# Exploring a nanobody's interface with a bacterial transposase/invertase

The target is a TIGR01784-family transposase/invertase from Bacillaceae.

Target sequence: MLRRKDLLTTTELLEVRKLQNLILGSNSIFKTKRLERRIYEICENAEKRYHEFKGVKNERMDEISRIQDARREGKKEGVKEVVMALRNSGMQLKEISSYTHIDVQELELLLKE

Starting nanobody, numbered sequentially along the chain: QVQLQESGGGLVQAGGSLRLSCAASERTVRSMQMGWFRQAPGREREFLAQILDSDGSTYYAESVKDRTTISRDNAKNTVYLEMNNLNADDTGIYFCAAWKWNGNGIIITENYWGQGTQVTVSS

All structures and binding outcomes here are computed predictions, not assay measurements.

## 1. Positions 99, 106 and 107

In the binder's CDR3 loop, W99 touches target L24, I106 meets target C43 and hydrogen-bonds through its backbone to target Q20, and I107 has no stable partner. Which way do W to Y at position 99 and I to L at positions 106 and 107 push predicted binding?

Result: Nowhere; it stays about level, and the start remains the working design. L106 adds target I39 and Y40 but loses the backbone bond, possibly an even trade.

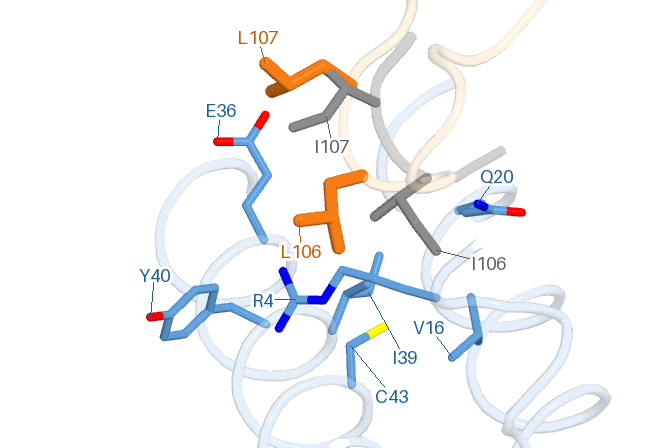
I to L at positions 106 and 107 near target Q20 and Y40, with old side chains gray, new ones orange and target residues blue. Throughout, dashed lines are the polar contacts of just the one model drawn; some don't hold up in repeat predictions, and the text doesn't count them.

## 2. Positions 104 and 108

Binder N104 rests against target R4, and I108 against target L24. Is a variant with N to R at position 104 and I to E at position 108 predicted to bind better?

Result: No, predicted worse. No reliable pose emerges, so charge repulsion at R4 and lost hydrophobic contact at L24 are only plausible explanations.

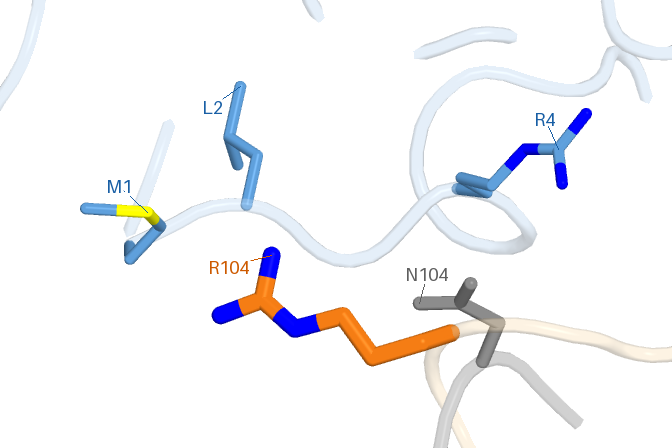
N to R at position 104, near target L2 and R4.

## 3. Positions 59 and 108

Binder Y59, in CDR2, grazes target R17, while I108 contacts target L24. Would Y to R at position 59 and I to D at position 108 impair recognition?

Result: Yes, predicted recognition suffers greatly. The pose is uncertain, but arginine beside R17 and an acid beside oily L24 both seem poorly matched.

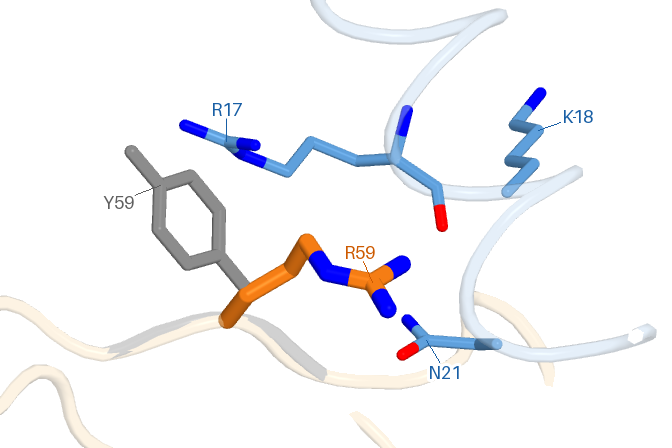
Y to R at position 59, overlaid on the earlier pose near target R17, K18 and N21.

## 4. Positions 101, 105 and 107

Binder W101 contacts target R17 and Q20, G105 skims both, and I107 lacks a steady partner. Where do W to K at position 101, G to F at position 105 and I to F at position 107 move binding?

Result: Predicted binding stays put. K101 hydrogen-bonds to Q20, while F105 and F107 reach target K5 and E36 respectively. The contacts do not explain the lack of gain.

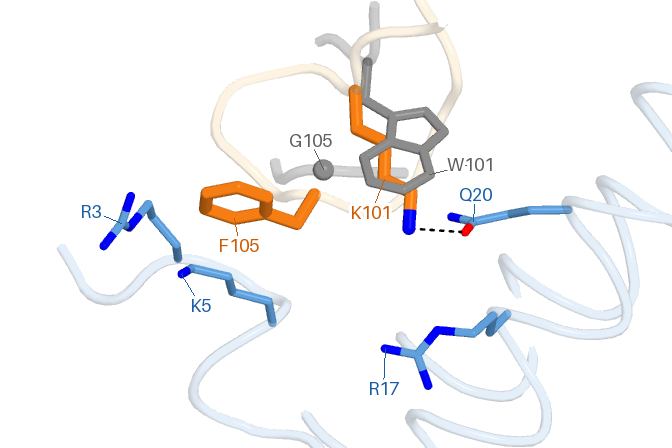
G to F at position 105 and W to K at position 101, near target K5 and Q20.

## 5. Positions 107 and 111

Binder I107 makes no lasting contact, and N111 touches target L24. Do I to V at position 107 and N to Q at position 111 make a better binder?

Result: No, predicted comparable. V107 stays unengaged and Q111 only brushes L24, suggesting some tolerance at position 111.

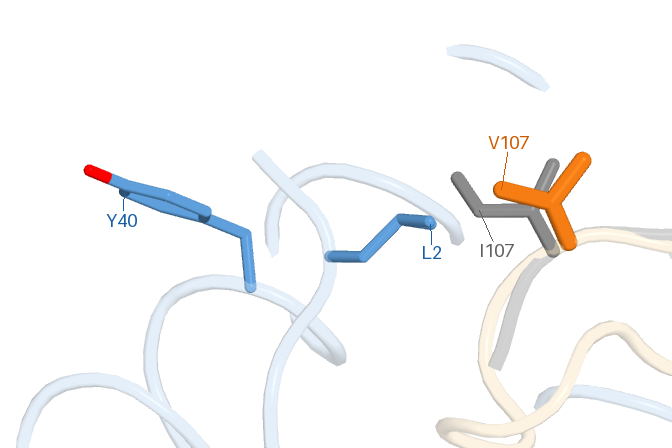
I to V at position 107, near target L2 and Y40.

## 6. Positions 101 and 106

Binder W101 lies against target R17 and Q20, and I106 against target C43. Would W to L at position 101 and I to L at position 106 impair recognition?

Result: No, recognition is predicted to improve, and this becomes the working design. L101 scarcely reaches Q20, while L106 keeps its backbone bond to Q20 and adds target K5. Binder Q50 and Y59 settle against R17, perhaps using the space tryptophan vacates, though variant 4 gains those contacts without benefit.

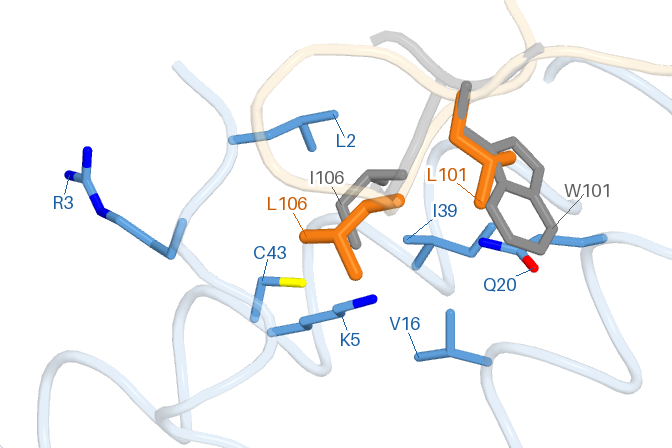
I to L at position 106 and W to L at position 101, near target K5, Q20 and C43.

## 7. Positions 101, 102 and 106

Binder L101 grazes target Q20, N102 has no steady partner, and L106 contacts target K5 and C43. Which way do L to F at position 101, N to T at position 102 and L to V at position 106 push predicted binding?

Result: Downward. V106 adds target V16 and I39, but binder I108 loses target I23, a loss that may outweigh those gains.

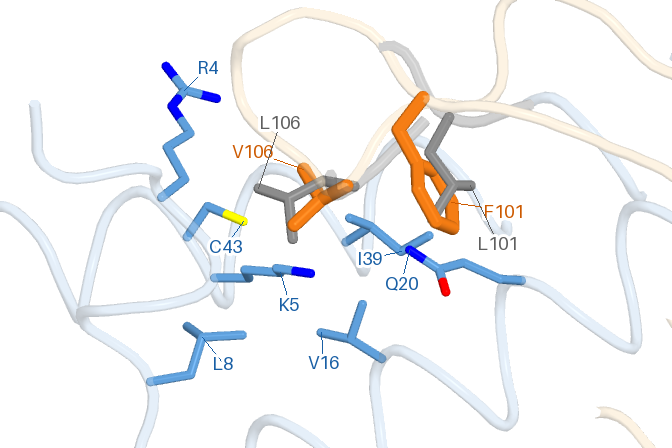
L to V at position 106 and L to F at position 101, near target V16, Q20 and I39.

## 8. Positions 50 and 59

In CDR2, binder Q50 touches target R17 and hydrogen-bonds to target N21, while Y59 contacts target L14 and R17. Do Q to I at position 50 and Y to E at position 59 improve binding?

Result: No, predicted far worse, with no dependable pose. Losing the hydrogen-bonding amide, the aromatic ring or both could be responsible.

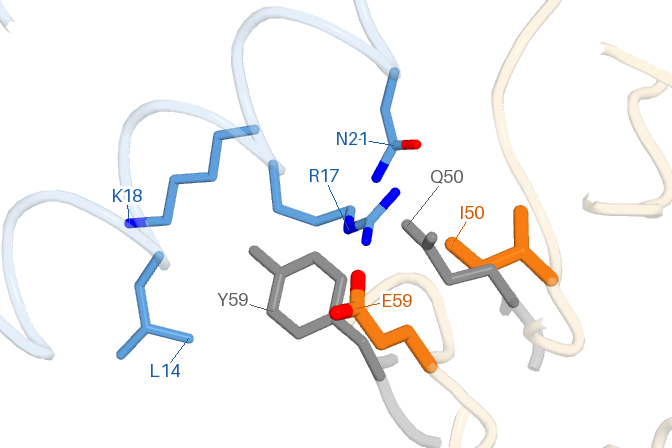
Y to E at position 59 and Q to I at position 50, near target L14, R17 and N21.

## 9. Positions 103, 104 and 107

Binder G103 is unengaged, N104 touches target R4, and I107 now touches target I39. Would G to S at position 103, N to D at position 104 and I to F at position 107 impair recognition?

Result: No, predicted recognition improves, and all three enter the working design. S103 brushes target R3, D104 forms a salt bridge with R4, and F107 spans target E36, I39 and Y40. Charge pairing and broader coverage of that helix may both help.

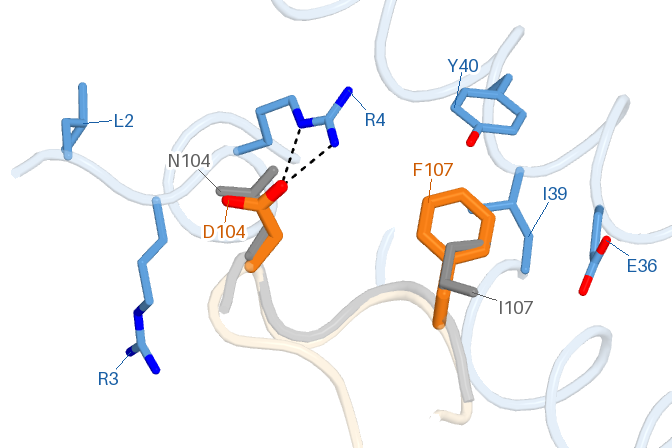
I to F at position 107 and N to D at position 104, near target R4, E36 and Y40.

## 10. Positions 104 and 108

Binder D104 pairs with target R4, and I108 contacts target Q20, I23 and L24. Where do D to G at position 104 and I to L at position 108 take predicted binding?

Result: Essentially nowhere, so the working design stands. L108 retains I23 and L24, and a backbone hydrogen bond between G104 and target K5 may offset the missing salt bridge.

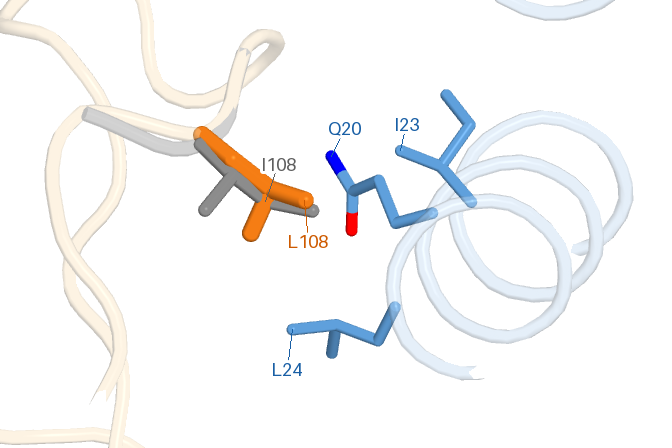
I to L at position 108, near target Q20, I23 and L24.

## 11. Positions 50 and 104

Binder Q50 hydrogen-bonds to target N21, and D104 pairs with target R4. Do Q to W at position 50 and D to Q at position 104 give a better binder?

Result: No, predicted worse. Both interactions disappear. Q104 makes the same backbone bond to target K5 as the tolerated glycine, so position 50 seems the likelier cause.

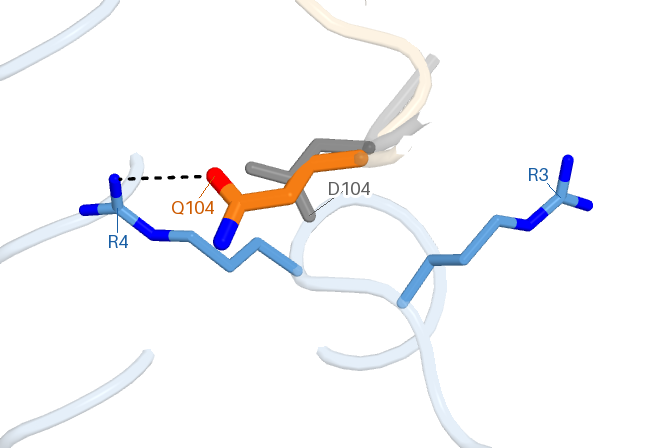
D to Q at position 104, near target R3 and R4.

## 12. Positions 50, 108 and 111

Binder Q50 engages target R17 and N21, while I108 and N111 touch target L24. Would Q to K at position 50, I to L at position 108 and N to W at position 111 impair recognition?

Result: Yes, the predicted loss is large. K50 makes only glancing contacts, framework W113 leaves L24, and framework E44 loses its hydrogen bond to target S26. Lysine may be repelled by R17, and W111 may crowd out W113.

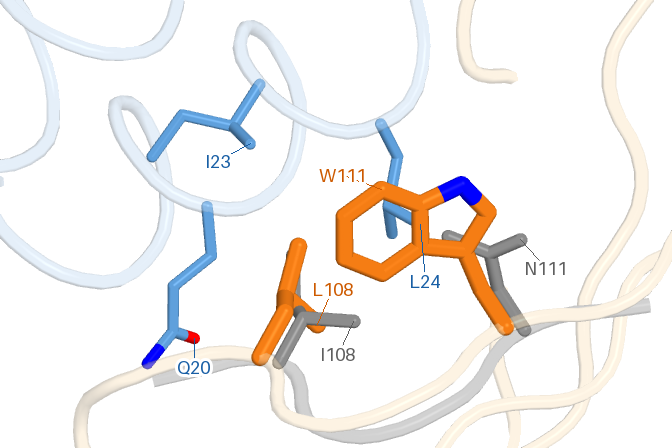
I to L at position 108 and N to W at position 111, near target I23 and L24.

## 13. Positions 107 and 108

Binder F107 covers target E36, I39 and Y40, and I108 covers target Q20, I23 and L24. Which way do F to I at position 107 and I to M at position 108 push predicted binding?

Result: Downward. M108 keeps the same partners but I107 misses I39, hinting that the ring's reach matters.

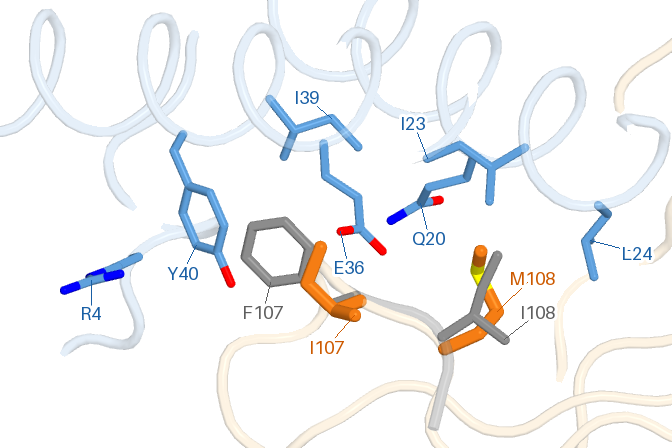
F to I at position 107 and I to M at position 108, near target L24, I39 and Y40.

## 14. Positions 99 and 104

Binder W99 contacts target L24, and D104 pairs with target R4. Do W to Y at position 99 and D to F at position 104 improve binding?

Result: No, predicted worse. Both keep their neighbors, but the salt bridge goes and binder L106 loses target K5. Unlike glycine, F104 gains no backbone bond that might compensate.

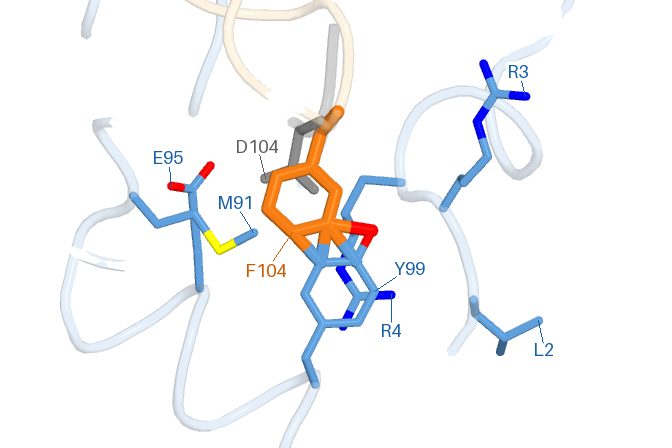
D to F at position 104 near target R3 and R4, with the old binder overlaid on the new pose.

## 15. Positions 101 and 106

Binder L101 now rests on target Q20, and L106 on target K5 and C43. Would L to S at position 101 and L to W at position 106 impair recognition?

Result: Yes, predicted recognition weakens. S101 hardly reaches Q20, and W106 trades K5 for target R4. Serine may be too small, or tryptophan too bulky.

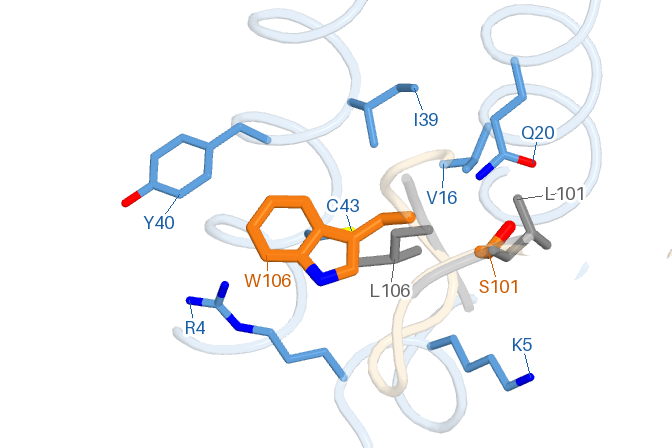
L to W at position 106 and L to S at position 101, near target R4, Q20 and C43.

## 16. Positions 102 and 106

Binder N102 lacks a stable partner, while L106 touches target K5 and C43. Which way do N to D at position 102 and L to M at position 106 push predicted binding?

Result: Upward, and both join the working design. M106 adds target L8, V16 and I39, suggesting that its flexible chain suits this hydrophobic patch. D102 remains unengaged, though its charge could contribute.

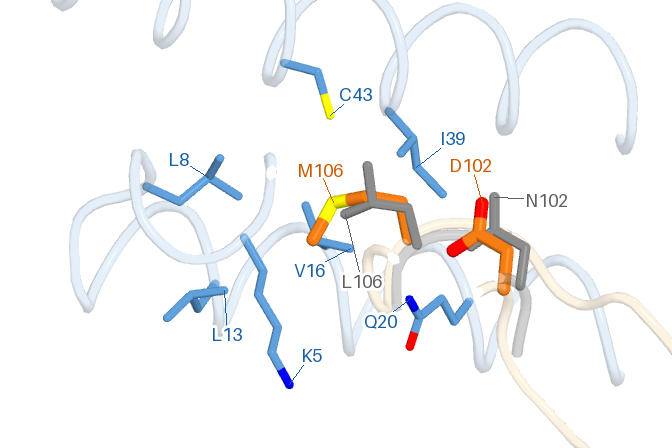
L to M at position 106 and N to D at position 102, with target L8, V16 and I39.

## 17. Positions 99 and 105

Binder W99 touches target L24, and the G105 backbone hydrogen-bonds to target Q20. Do W to Y at position 99 and G to I at position 105 make a better binder?

Result: No, predicted far worse. Y99 gains a hydrogen bond to target N21, but I105 loses the Q20 bond and M106 leaves target L8 and I39. Since variant 4 tolerates phenylalanine at 105, isoleucine's branching near the backbone may be what disturbs the loop.

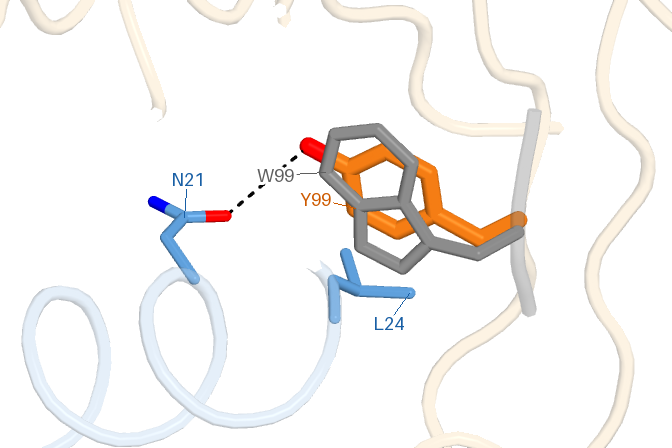
W to Y at position 99, near target N21 and L24.

## What this target wants

Variant 16 is the best design, predicted to bind far better than the start, with moderate confidence in its interface. It carries the new residues L101, D102, S103, D104, M106 and F107.

Final sequence: QVQLQESGGGLVQAGGSLRLSCAASERTVRSMQMGWFRQAPGREREFLAQILDSDGSTYYAESVKDRTTISRDNAKNTVYLEMNNLNADDTGIYFCAAWKLDSDGMFITENYWGQGTQVTVSS

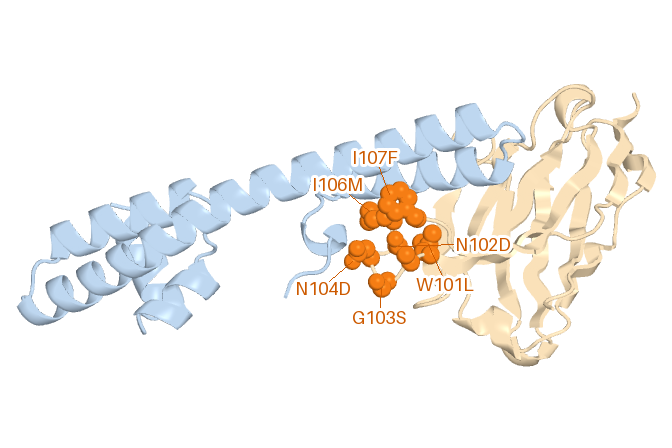
The final complex, with target pale blue, binder pale orange and mutated side chains as orange spheres.

The predictions favor a hydrophobic CDR3 stretch: flexible M106 against target L8, V16, I39 and C43, aromatic F107 along target E36, I39 and Y40, and aliphatic I108 on target I23 and L24. Binder F37, W99, N111 and W113 also surround L24, while framework E44 and R45 make polar contacts nearby.

They also favor leucine at 101, backbone bonds from 105 and 106 to target Q20, and the Q50 amide and Y59 ring beside target R17. Aspartate at 104 suits target R4, although glycine appears tolerable.

Variants fare worse with acids at 108, replacements at 50 or 59, isoleucine at 105, or tryptophan at 106 or 111. Because every variant combines mutations, these individual preferences remain inferences.